# Shaping a two-helix minibinder against a Fic family protein

The target is a Fic family protein from Lactiplantibacillus pentosus. Its site is a largely helical surface, where aliphatic and aromatic side chains lie among loops and a few charged residues.

Target sequence: MEHDGPYQLQTSLAINGIVAQDEALDWGTLRTGQIQIGGVDFVPPIPVQATVEAQITRILASHTSLTYRALLLMFNIMRAQLFWDGNKRTAFLTANYLMSHAGVGLVYVTENQLTTFHQLLSAYYEAGAGSALTKLIQWTAENCIHGPSTLKS

The binder has 64 residues, with an acidic N-terminal loop leading into two helices.

Starting binder: MSDDDDEFDAMFIGMEEFARKVLKKAKKKLEKSDDEEEKKVIEILIQILEELLVKIERIKKRAQ

Predicted structure:
Amino acid sequence: MEHDGPYQLQTSLAINGIVAQDEALDWGTLRTGQIQIGGVDFVPPIPVQATVEAQITRILASHTSLTYRALLLMFNIMRAQLFWDGNKRTAFLTANYLMSHAGVGLVYVTENQLTTFHQLLSAYYEAGAGSALTKLIQWTAENCIHGPSTLKS
Amino acid sequence: MSDDDDEFDAMFIGMEEFARKVLKKAKKKLEKSDDEEEKKVIEILIQILEELLVKIERIKKRAQ
């Protein structure tokens, strides 16, 4: 059920390399130039590998559930905009990498949930932390987690 | 640089098409990869995407 490969930043780089291949300035690497998130004032700084790795370490070392850590990582990747393209797709697949291998289910947002998800995400993008992040994670954990699959791959 | 929000929404509305597209890319990358750590990640990604397709099929059957 579980896989035994630990998550590292390189894991998300490999996922992005597949997701964004031929669709961006570059893929499978941290972006090296400025980007903006539409509709919000926050401008994500250009990622620095050591800073990103330190944040990942803090998230994964926290004394919370695996599900909570996976969602926290997911939303940190989204707001940081680590890549030229495919940031949300990569973030969701990264969370699912952690969750599915641990046997705790999958995370995905259905069409009926998109409006609420975007409202909460925008508030988090503006605030960066605090109650906006807590509300986003809690809502996602309560509404968007789906039980383990019964199908063998 | 890119409008990741539009691609994200397309992913969840067209979840089957997304999963099949990325699965195809993942299988091609697995065949070409010489990196053992990368291959491990790709194999797990393939497993995740196949699980998503199973969930999509169950949703479609419940709607019938």
């Amino acid at each position: 059920m579980e896989h035994d490969g630990p998550y590292q930043l390189q894991t998300s780089l490999a996922i992005n390399g597949i997701v964004a291949q031929d669709e961006a300035l570059d893929w499978g690497t941290l972006r090296t130039g400025q980007i903006q998130i539409g509709g919000v004032d926050f401008v994500p700084p250009i990622p620095v590998q050591a800073t990103v790795e330190a944040q990942i370490t803090r998230i994964l070392a926290s004394h919370t559930s695996l599900t909570y850590r996976a969602l926290l990582l997911m939303f940190n990747i989204m707001r940081a905009q680590l890549f030229w393209d495919g940031n949300k797709r990569t973030a969701f697949l990264t969370a699912n990498y952690l969750m599915s291998h641990a046997g705790v289910g999958l995370v995905y947002v259905t069409e009926n949930q998109l409006t609420t998800f975007h409202q909460l995400l925008s508030a988090y993008y503006e605030a960066g932390a605090g109650s906006a992040l807590t509300k986003l994670i809690q809502w996602t954990a309560e509404n968007c987690i789906h039980g383990p699959s019964t199908l063998k791959s | 640089m890119s409008d990741d929000d539009d691609e994200f929404d397309a992913m969840f509305i067209g979840m089957e098409e997304f999963a099949r597209k990325v699965l195809k890319k993942a299988k091609k990358k697995l065949e070409k990869s010489d990196d053992e750590e990368e291959k491990k990640v790709i194999e797990i990604l393939i497993q995740i995407l196949e699980e998503l397709l199973v969930k999509i099929e169950r949703i479609k059957k419940r709607a019938q």

Every structure and binding outcome here is computed, not measured. Each mutant is built on the best design so far, called the baseline, and all changes are in the binder.

## 1. D4Q+I44S+K55R

Once D4Q+I44S+K55R is introduced, the design is predicted to bind more tightly. On helix 2, Arg55 keeps the lysine's contact with target Tyr108 and reaches Leu151, giving up Leu106 and a hydrogen bond to the Gly147 backbone. Ser44 still lies against target Tyr97. Gln4 removes a charge from the acidic loop, and binder Glu7 no longer sits near target Glu23, which may ease repulsion. All three changes carry forward.

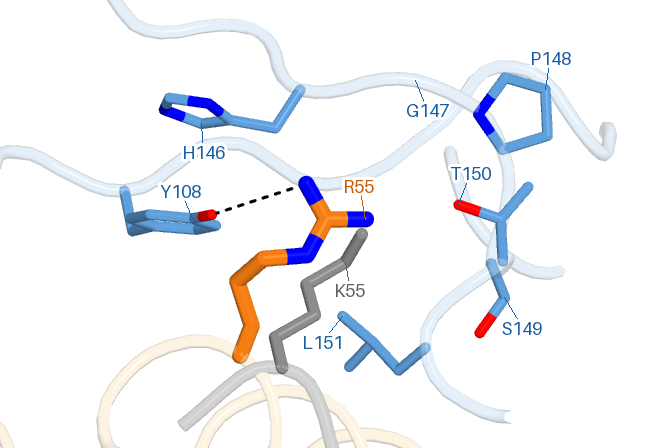
K55R, with the old side chain in gray, the new one in orange, and target residues including Tyr108, Gly147 and Leu151 in blue. These views use one predicted model apiece and draw its polar contacts as dashes; the description keeps to bonds found in a majority of the models.

## 2. A10N+K25R+R55L

Carrying A10N+K25R+R55L, the binder outperforms the baseline in predicted binding. On helix 1, Arg25 keeps the salt bridge to target Glu23 and hydrogen-bonds to the backbone of Ile18 and Val19 instead of Gln21, a role that suits guanidinium's several donors. Leu55 trades target Leu151 for Leu106 and His146 while staying on Tyr108, plausibly a good setting for a nonpolar side chain. Asn10 makes no lasting contact. This mutant becomes the baseline, though the credit cannot be divided.

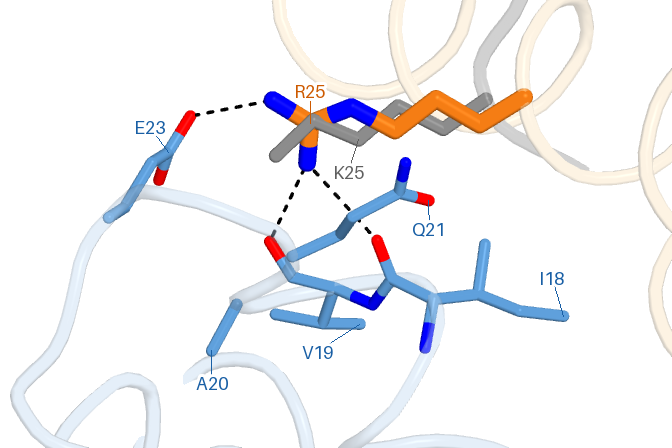
K25R beside target Ile18, Val19, Gln21 and Glu23.

## 3. M11D+R25Y+I56Y

When M11D+R25Y+I56Y is modeled, the complex is greatly destabilized. Tyr25 only grazes target Ile18, with neither the salt bridge nor the backbone bonds. Asp11 loses the methionine's contact with target Lys88, Tyr56 scarcely reaches target Tyr108, and the binder shifts. Losing the polar anchor is one plausible cause, but three contact points suffer together.

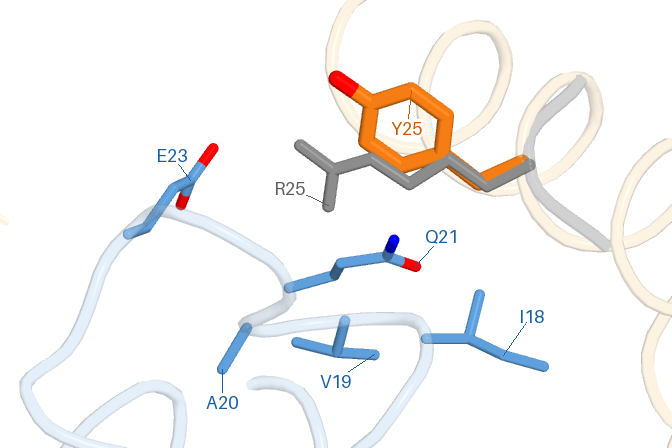
R25Y with target Ile18, Val19 and Glu23.

## 4. A26I+L52A+I56V

The A26I+L52A+I56V mutant is predicted to perform far worse than the baseline. Ile26 still meets target Ile18, and Val56 still meets target Tyr108. Ala52, however, cannot reach the target's Phe92 and Tyr108 rings as leucine does, and the binder settles differently. A hollow beside those rings could be responsible, as could the added bulk at binder position 26.

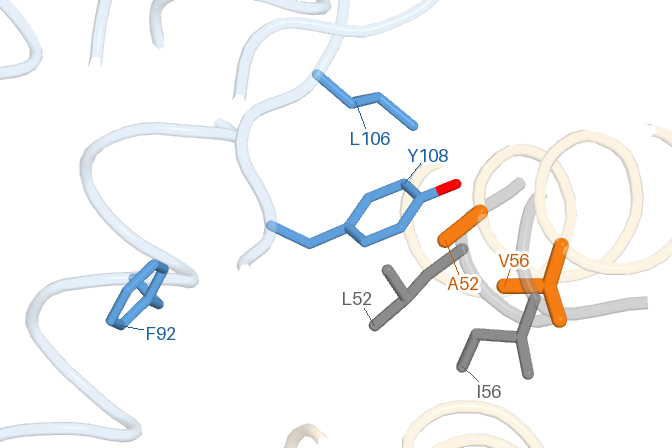
L52A and I56V near target Phe92, Leu106 and Tyr108.

## 5. F12I+V22A+V41L

F12I+V22A+V41L weakens predicted binding. On helix 1, Ile12 retains target Val109 and Leu114 but loses Phe92 and Tyr108, while Ala22 largely withdraws from target Val19. Leu41 adds target Ala14 to its contact with Thr11. Thinner packing at two places on helix 1 probably outweighs that gain.

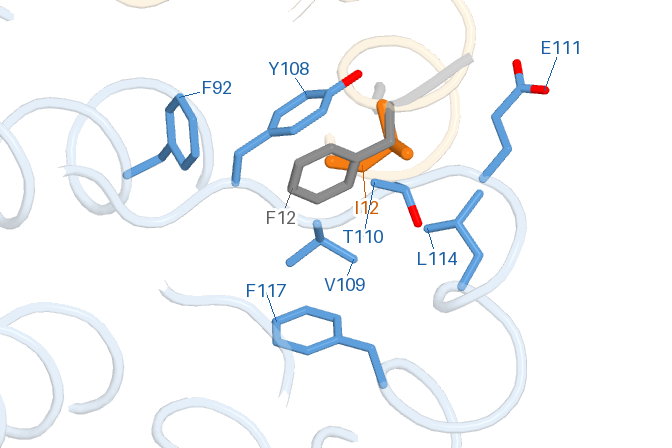
F12I among target Phe92, Tyr108, Val109 and Leu114.

## 6. F8M+F12L+R58L

With F8M+F12L+R58L, predicted binding is neither tighter nor weaker. Leu58 gives up the arginine's hold on the target's tail, Leu151 to Ser153. Leu12 keeps target Phe92 and Leu114 but leaves Tyr108 and Val109, and both it and Met8 pick up target Phe117. Either the new packing compensates or the lost contacts matter little. The baseline stays.

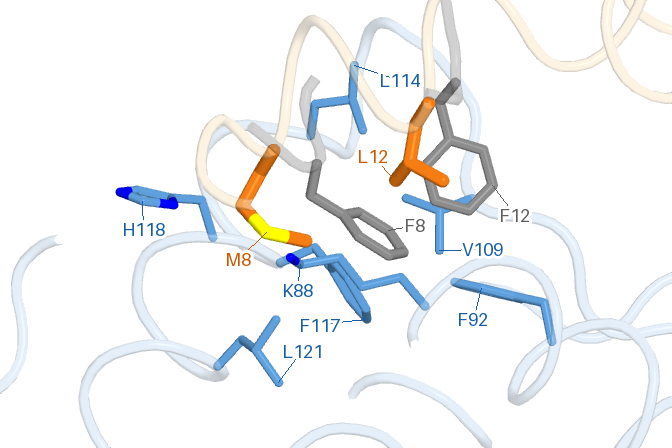
F12L and F8M with target Lys88, Phe92, Leu114, Phe117 and Leu121.

## 7. Q4V+F12Y+Q47L

The binder carrying Q4V+F12Y+Q47L matches the baseline in predicted binding. Tyr12 stays on target Val109 and Leu114 but leaves Phe92 and Tyr108, while Val4 and Leu47 make little or no contact. Ile12 sheds the same partners in mutant 5, so that loss alone seems not to explain the earlier decline.

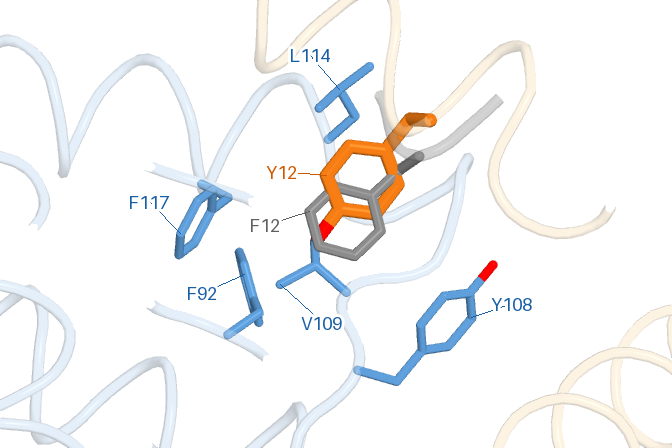
F12Y beside target Phe92, Tyr108, Val109 and Leu114.

## 8. F12W+M15E+I48V

Modeling F12W+M15E+I48V leaves the complex about as stable as before. Trp12 keeps only target Val109 and Leu114, and Glu15 abandons the methionine's packing against target Phe92 and Tyr108. The shorter Val48 retains target Asn96 but not Tyr97 or Ser100. The contacts do not explain why this costs so little.

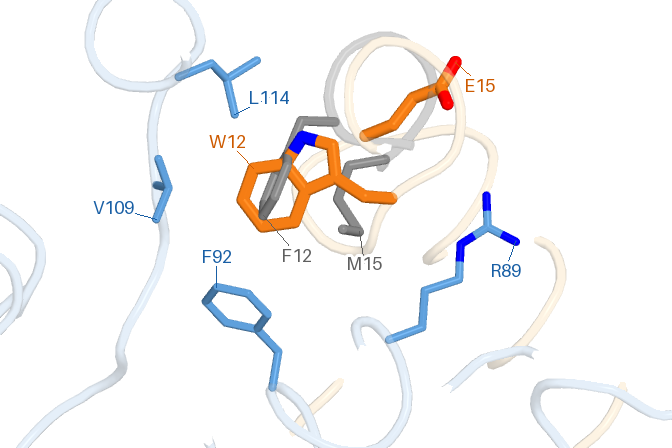
F12W and M15E near target Arg89, Phe92, Val109 and Leu114, with the old binder superposed on the new pose.

## 9. F18K+I42A+R58L

The F18K+I42A+R58L mutant is predicted to perform on par with the baseline. Binder Lys18 merely brushes target Arg89, where phenylalanine also covers Val19 and Leu93. Ala42 remains marginal, and Leu58 again releases the target's tail. New contacts from binder Leu45 to target Ile15 and Ile18 may offset these losses.

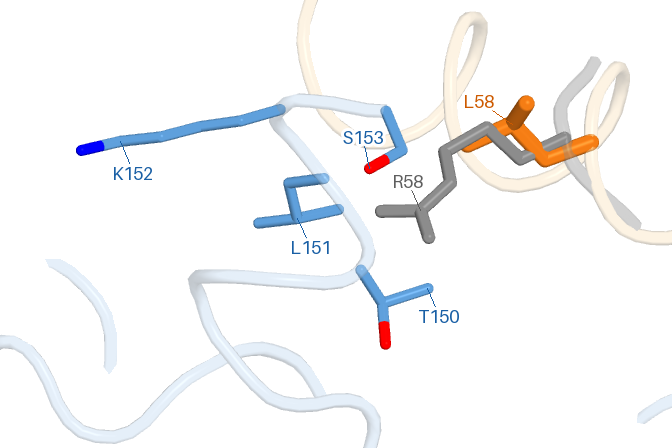
R58L alongside target Thr150 through Ser153.

## 10. E7W+R25K+E51K

E7W+R25K+E51K leaves predicted binding essentially as it is. Lys25 preserves the packing against target Ile18 and the salt bridge to Glu23, with its backbone hydrogen bond returning to Gln21. Lys51 still bonds to target Ser100 and adds Leu151, while Trp7 hardly engages. Lysine thus appears to be a workable substitute at binder position 25.

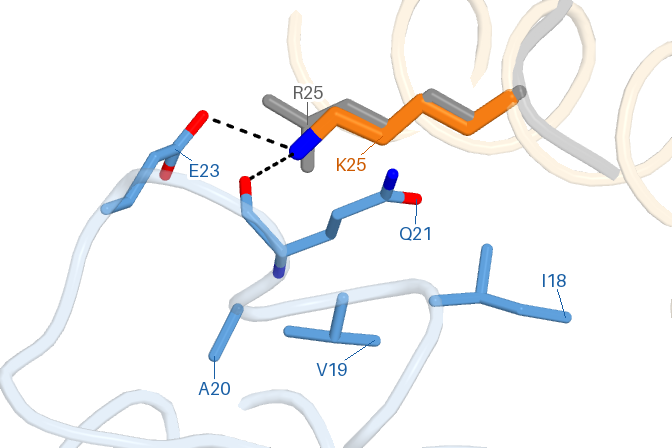
R25K with target Ile18, Gln21 and Glu23.

## 11. D9Y+F18D+R25V

Once D9Y+F18D+R25V is introduced, the design is expected to bind more weakly. Val25 touches target Ile18, but its side chain can form neither a salt bridge nor hydrogen bonds. Binder Asp18 loses the ring's packing, Tyr9 finds no steady partner, and the binder moves. Since mutant 9 tolerates losing that ring, suspicion falls on Val25 or on the new negative charge of Asp18.

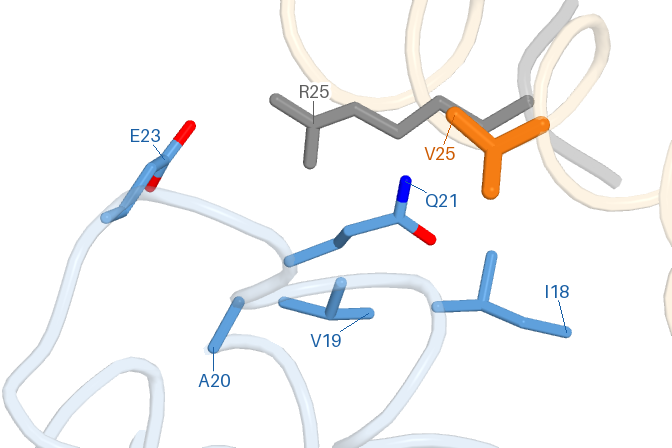
R25V near target Ile18, Val19 and Glu23.

## 12. R25Q+Q47N+L49M

Carrying R25Q+Q47N+L49M, the binder underperforms the baseline in predicted binding. Neutral Gln25 loses the bridge to target Glu23 and only skims Ile18 and Val19. Asn47 stays off the interface, and Met49 packs more fully against target Leu93. With such mild companions, the likeliest reading is that polarity without positive charge is insufficient at binder position 25.

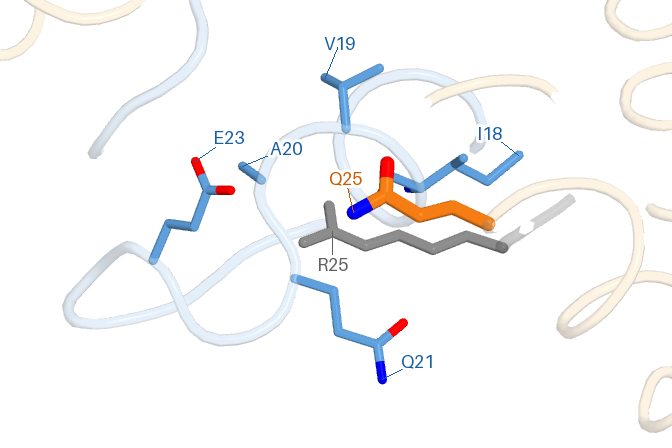
R25Q beside target Ile18, Val19 and Glu23.

## 13. D5E+F12Q+L55V

When D5E+F12Q+L55V is modeled, the complex's stability is largely unaffected. Gln12 lies against target Phe92, Tyr108 and Val109, suggesting that this position does not require a ring. Val55 retains target His146 but falls short of Leu106 and Tyr108. Glu5, like the aspartate, has no steady partner.

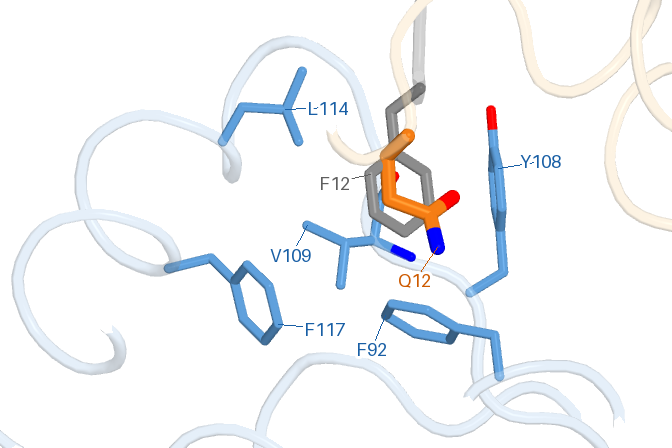
F12Q among target Phe92, Tyr108 and Val109.

## 14. F8A+M11L+Q47T

The F8A+M11L+Q47T mutant is computed to bind about as well as the baseline. Ala8 loses the ring's contacts with target Lys88 and Leu121. Leu11 keeps target Lys88 and adds Arg89 and Phe92, perhaps making up the difference one turn along the helix. Thr47 remains uninvolved.

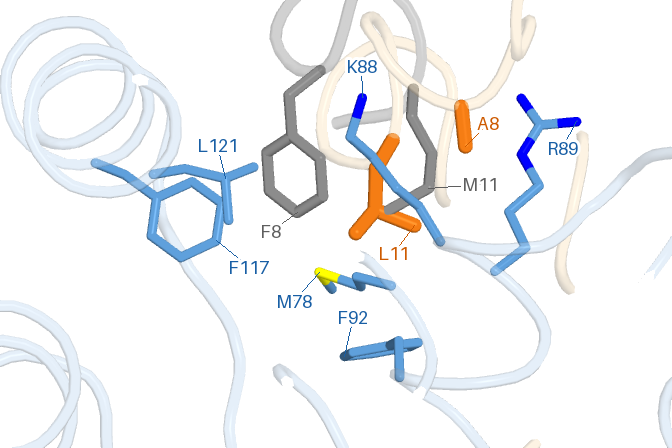
M11L and F8A with target Lys88, Arg89, Phe92 and Leu121.

## 15. M11D+I42W+L52I

M11D+I42W+L52I makes little difference to predicted binding. Asp11 contacts target Leu114 instead of Lys88, and Ile52 leaves target Phe92 and Tyr108. The large Trp42 spreads over target Ala14 and Ile18, possibly compensating. Neither M11D in mutant 3 nor the lost Leu52 contacts in mutant 4 therefore need be harmful in every setting.

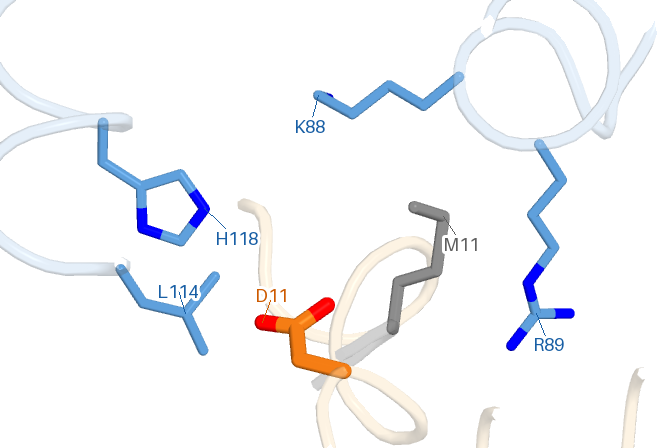
M11D near target Lys88, Arg89, Leu114 and His118.

## 16. V41R+R58K+I59A

With V41R+R58K+I59A, the design becomes a much weaker binder in the prediction. Both ends of helix 2 lose their grip: Arg41 leaves target Thr11, Lys58 leaves the target's tail, and Ala59 scarcely reaches target Tyr108 and Thr110. The binder also shifts. Because mutants 6 and 9 tolerate losing Arg58, the charge at binder position 41 or the truncation at 59 seems the likelier cause.

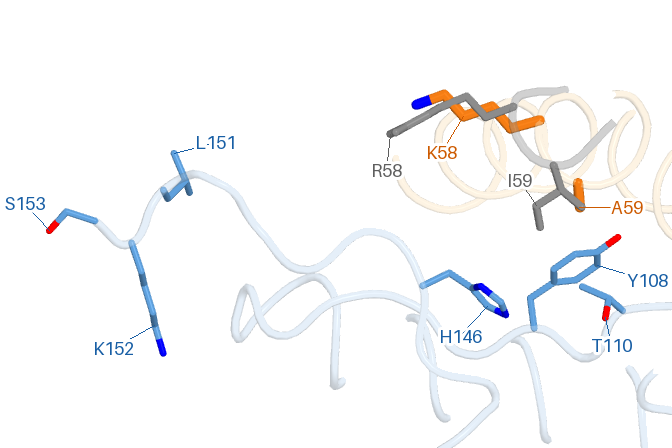
R58K and I59A with target Tyr108, Thr110 and Leu151 through Ser153.

## 17. F8Y+S44F+E51D

The binder carrying F8Y+S44F+E51D roughly matches the baseline in predicted binding. Tyr8 disengages from target Lys88 and Leu121, and the shorter Asp51 loses the hydrogen bond to target Ser100. Phe44 replaces the serine's bond to target His101 with packing across Tyr97, Ser100 and His101, which may balance the losses.

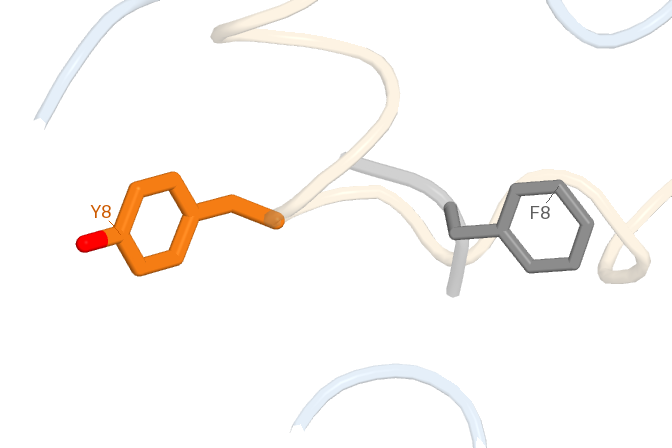
F8Y with the old binder superposed on the new pose and no target residue near enough to draw.

## What this target wants

The best design is mutant 2, which carries D4Q+A10N+K25R+I44S+K55L relative to the start. It is predicted to bind far better than the starting design, and its interface is modeled with confidence.

Final binder: MSDQDDEFDNMFIGMEEFARKVLKRAKKKLEKSDDEEEKKVIESLIQILEELLVLIERIKKRAQ

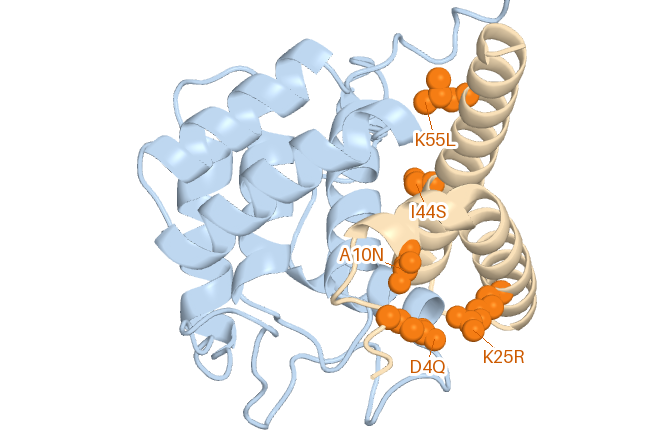
The final complex, with the target in pale blue, the binder in pale orange, and side chains that differ from the start as orange spheres.

The predictions most consistently favor a long, positive side chain at binder position 25. Arginine or lysine there lies against target Ile18, bonds to the nearby backbone and pairs with Glu23. Mutants with tyrosine, valine or glutamine all fare worse, although none tests that change alone.

They also favor broad nonpolar packing. Binder Phe12, Met15 and Leu52 gather around target Phe92 and Tyr108, and binder Leu55, Ile56 and Ile59 further cover Tyr108. Binder Phe18 and Val22 meet target Val19, while binder Val41, Leu45 and Ile48 reach target Thr11, Leu93 and Tyr97, respectively. Hydrogen bonds from binder Ser44, Glu51 and Arg58 appear replaceable, and positions 8 and 12 accept varied side chains.

Besides a neutral residue at binder position 25, the predictions argue against alanine at 22, 52 or 59 and arginine at 41. Each appears only alongside other changes, so these remain inferences, but medium-sized aliphatic side chains look the safer choice at all four.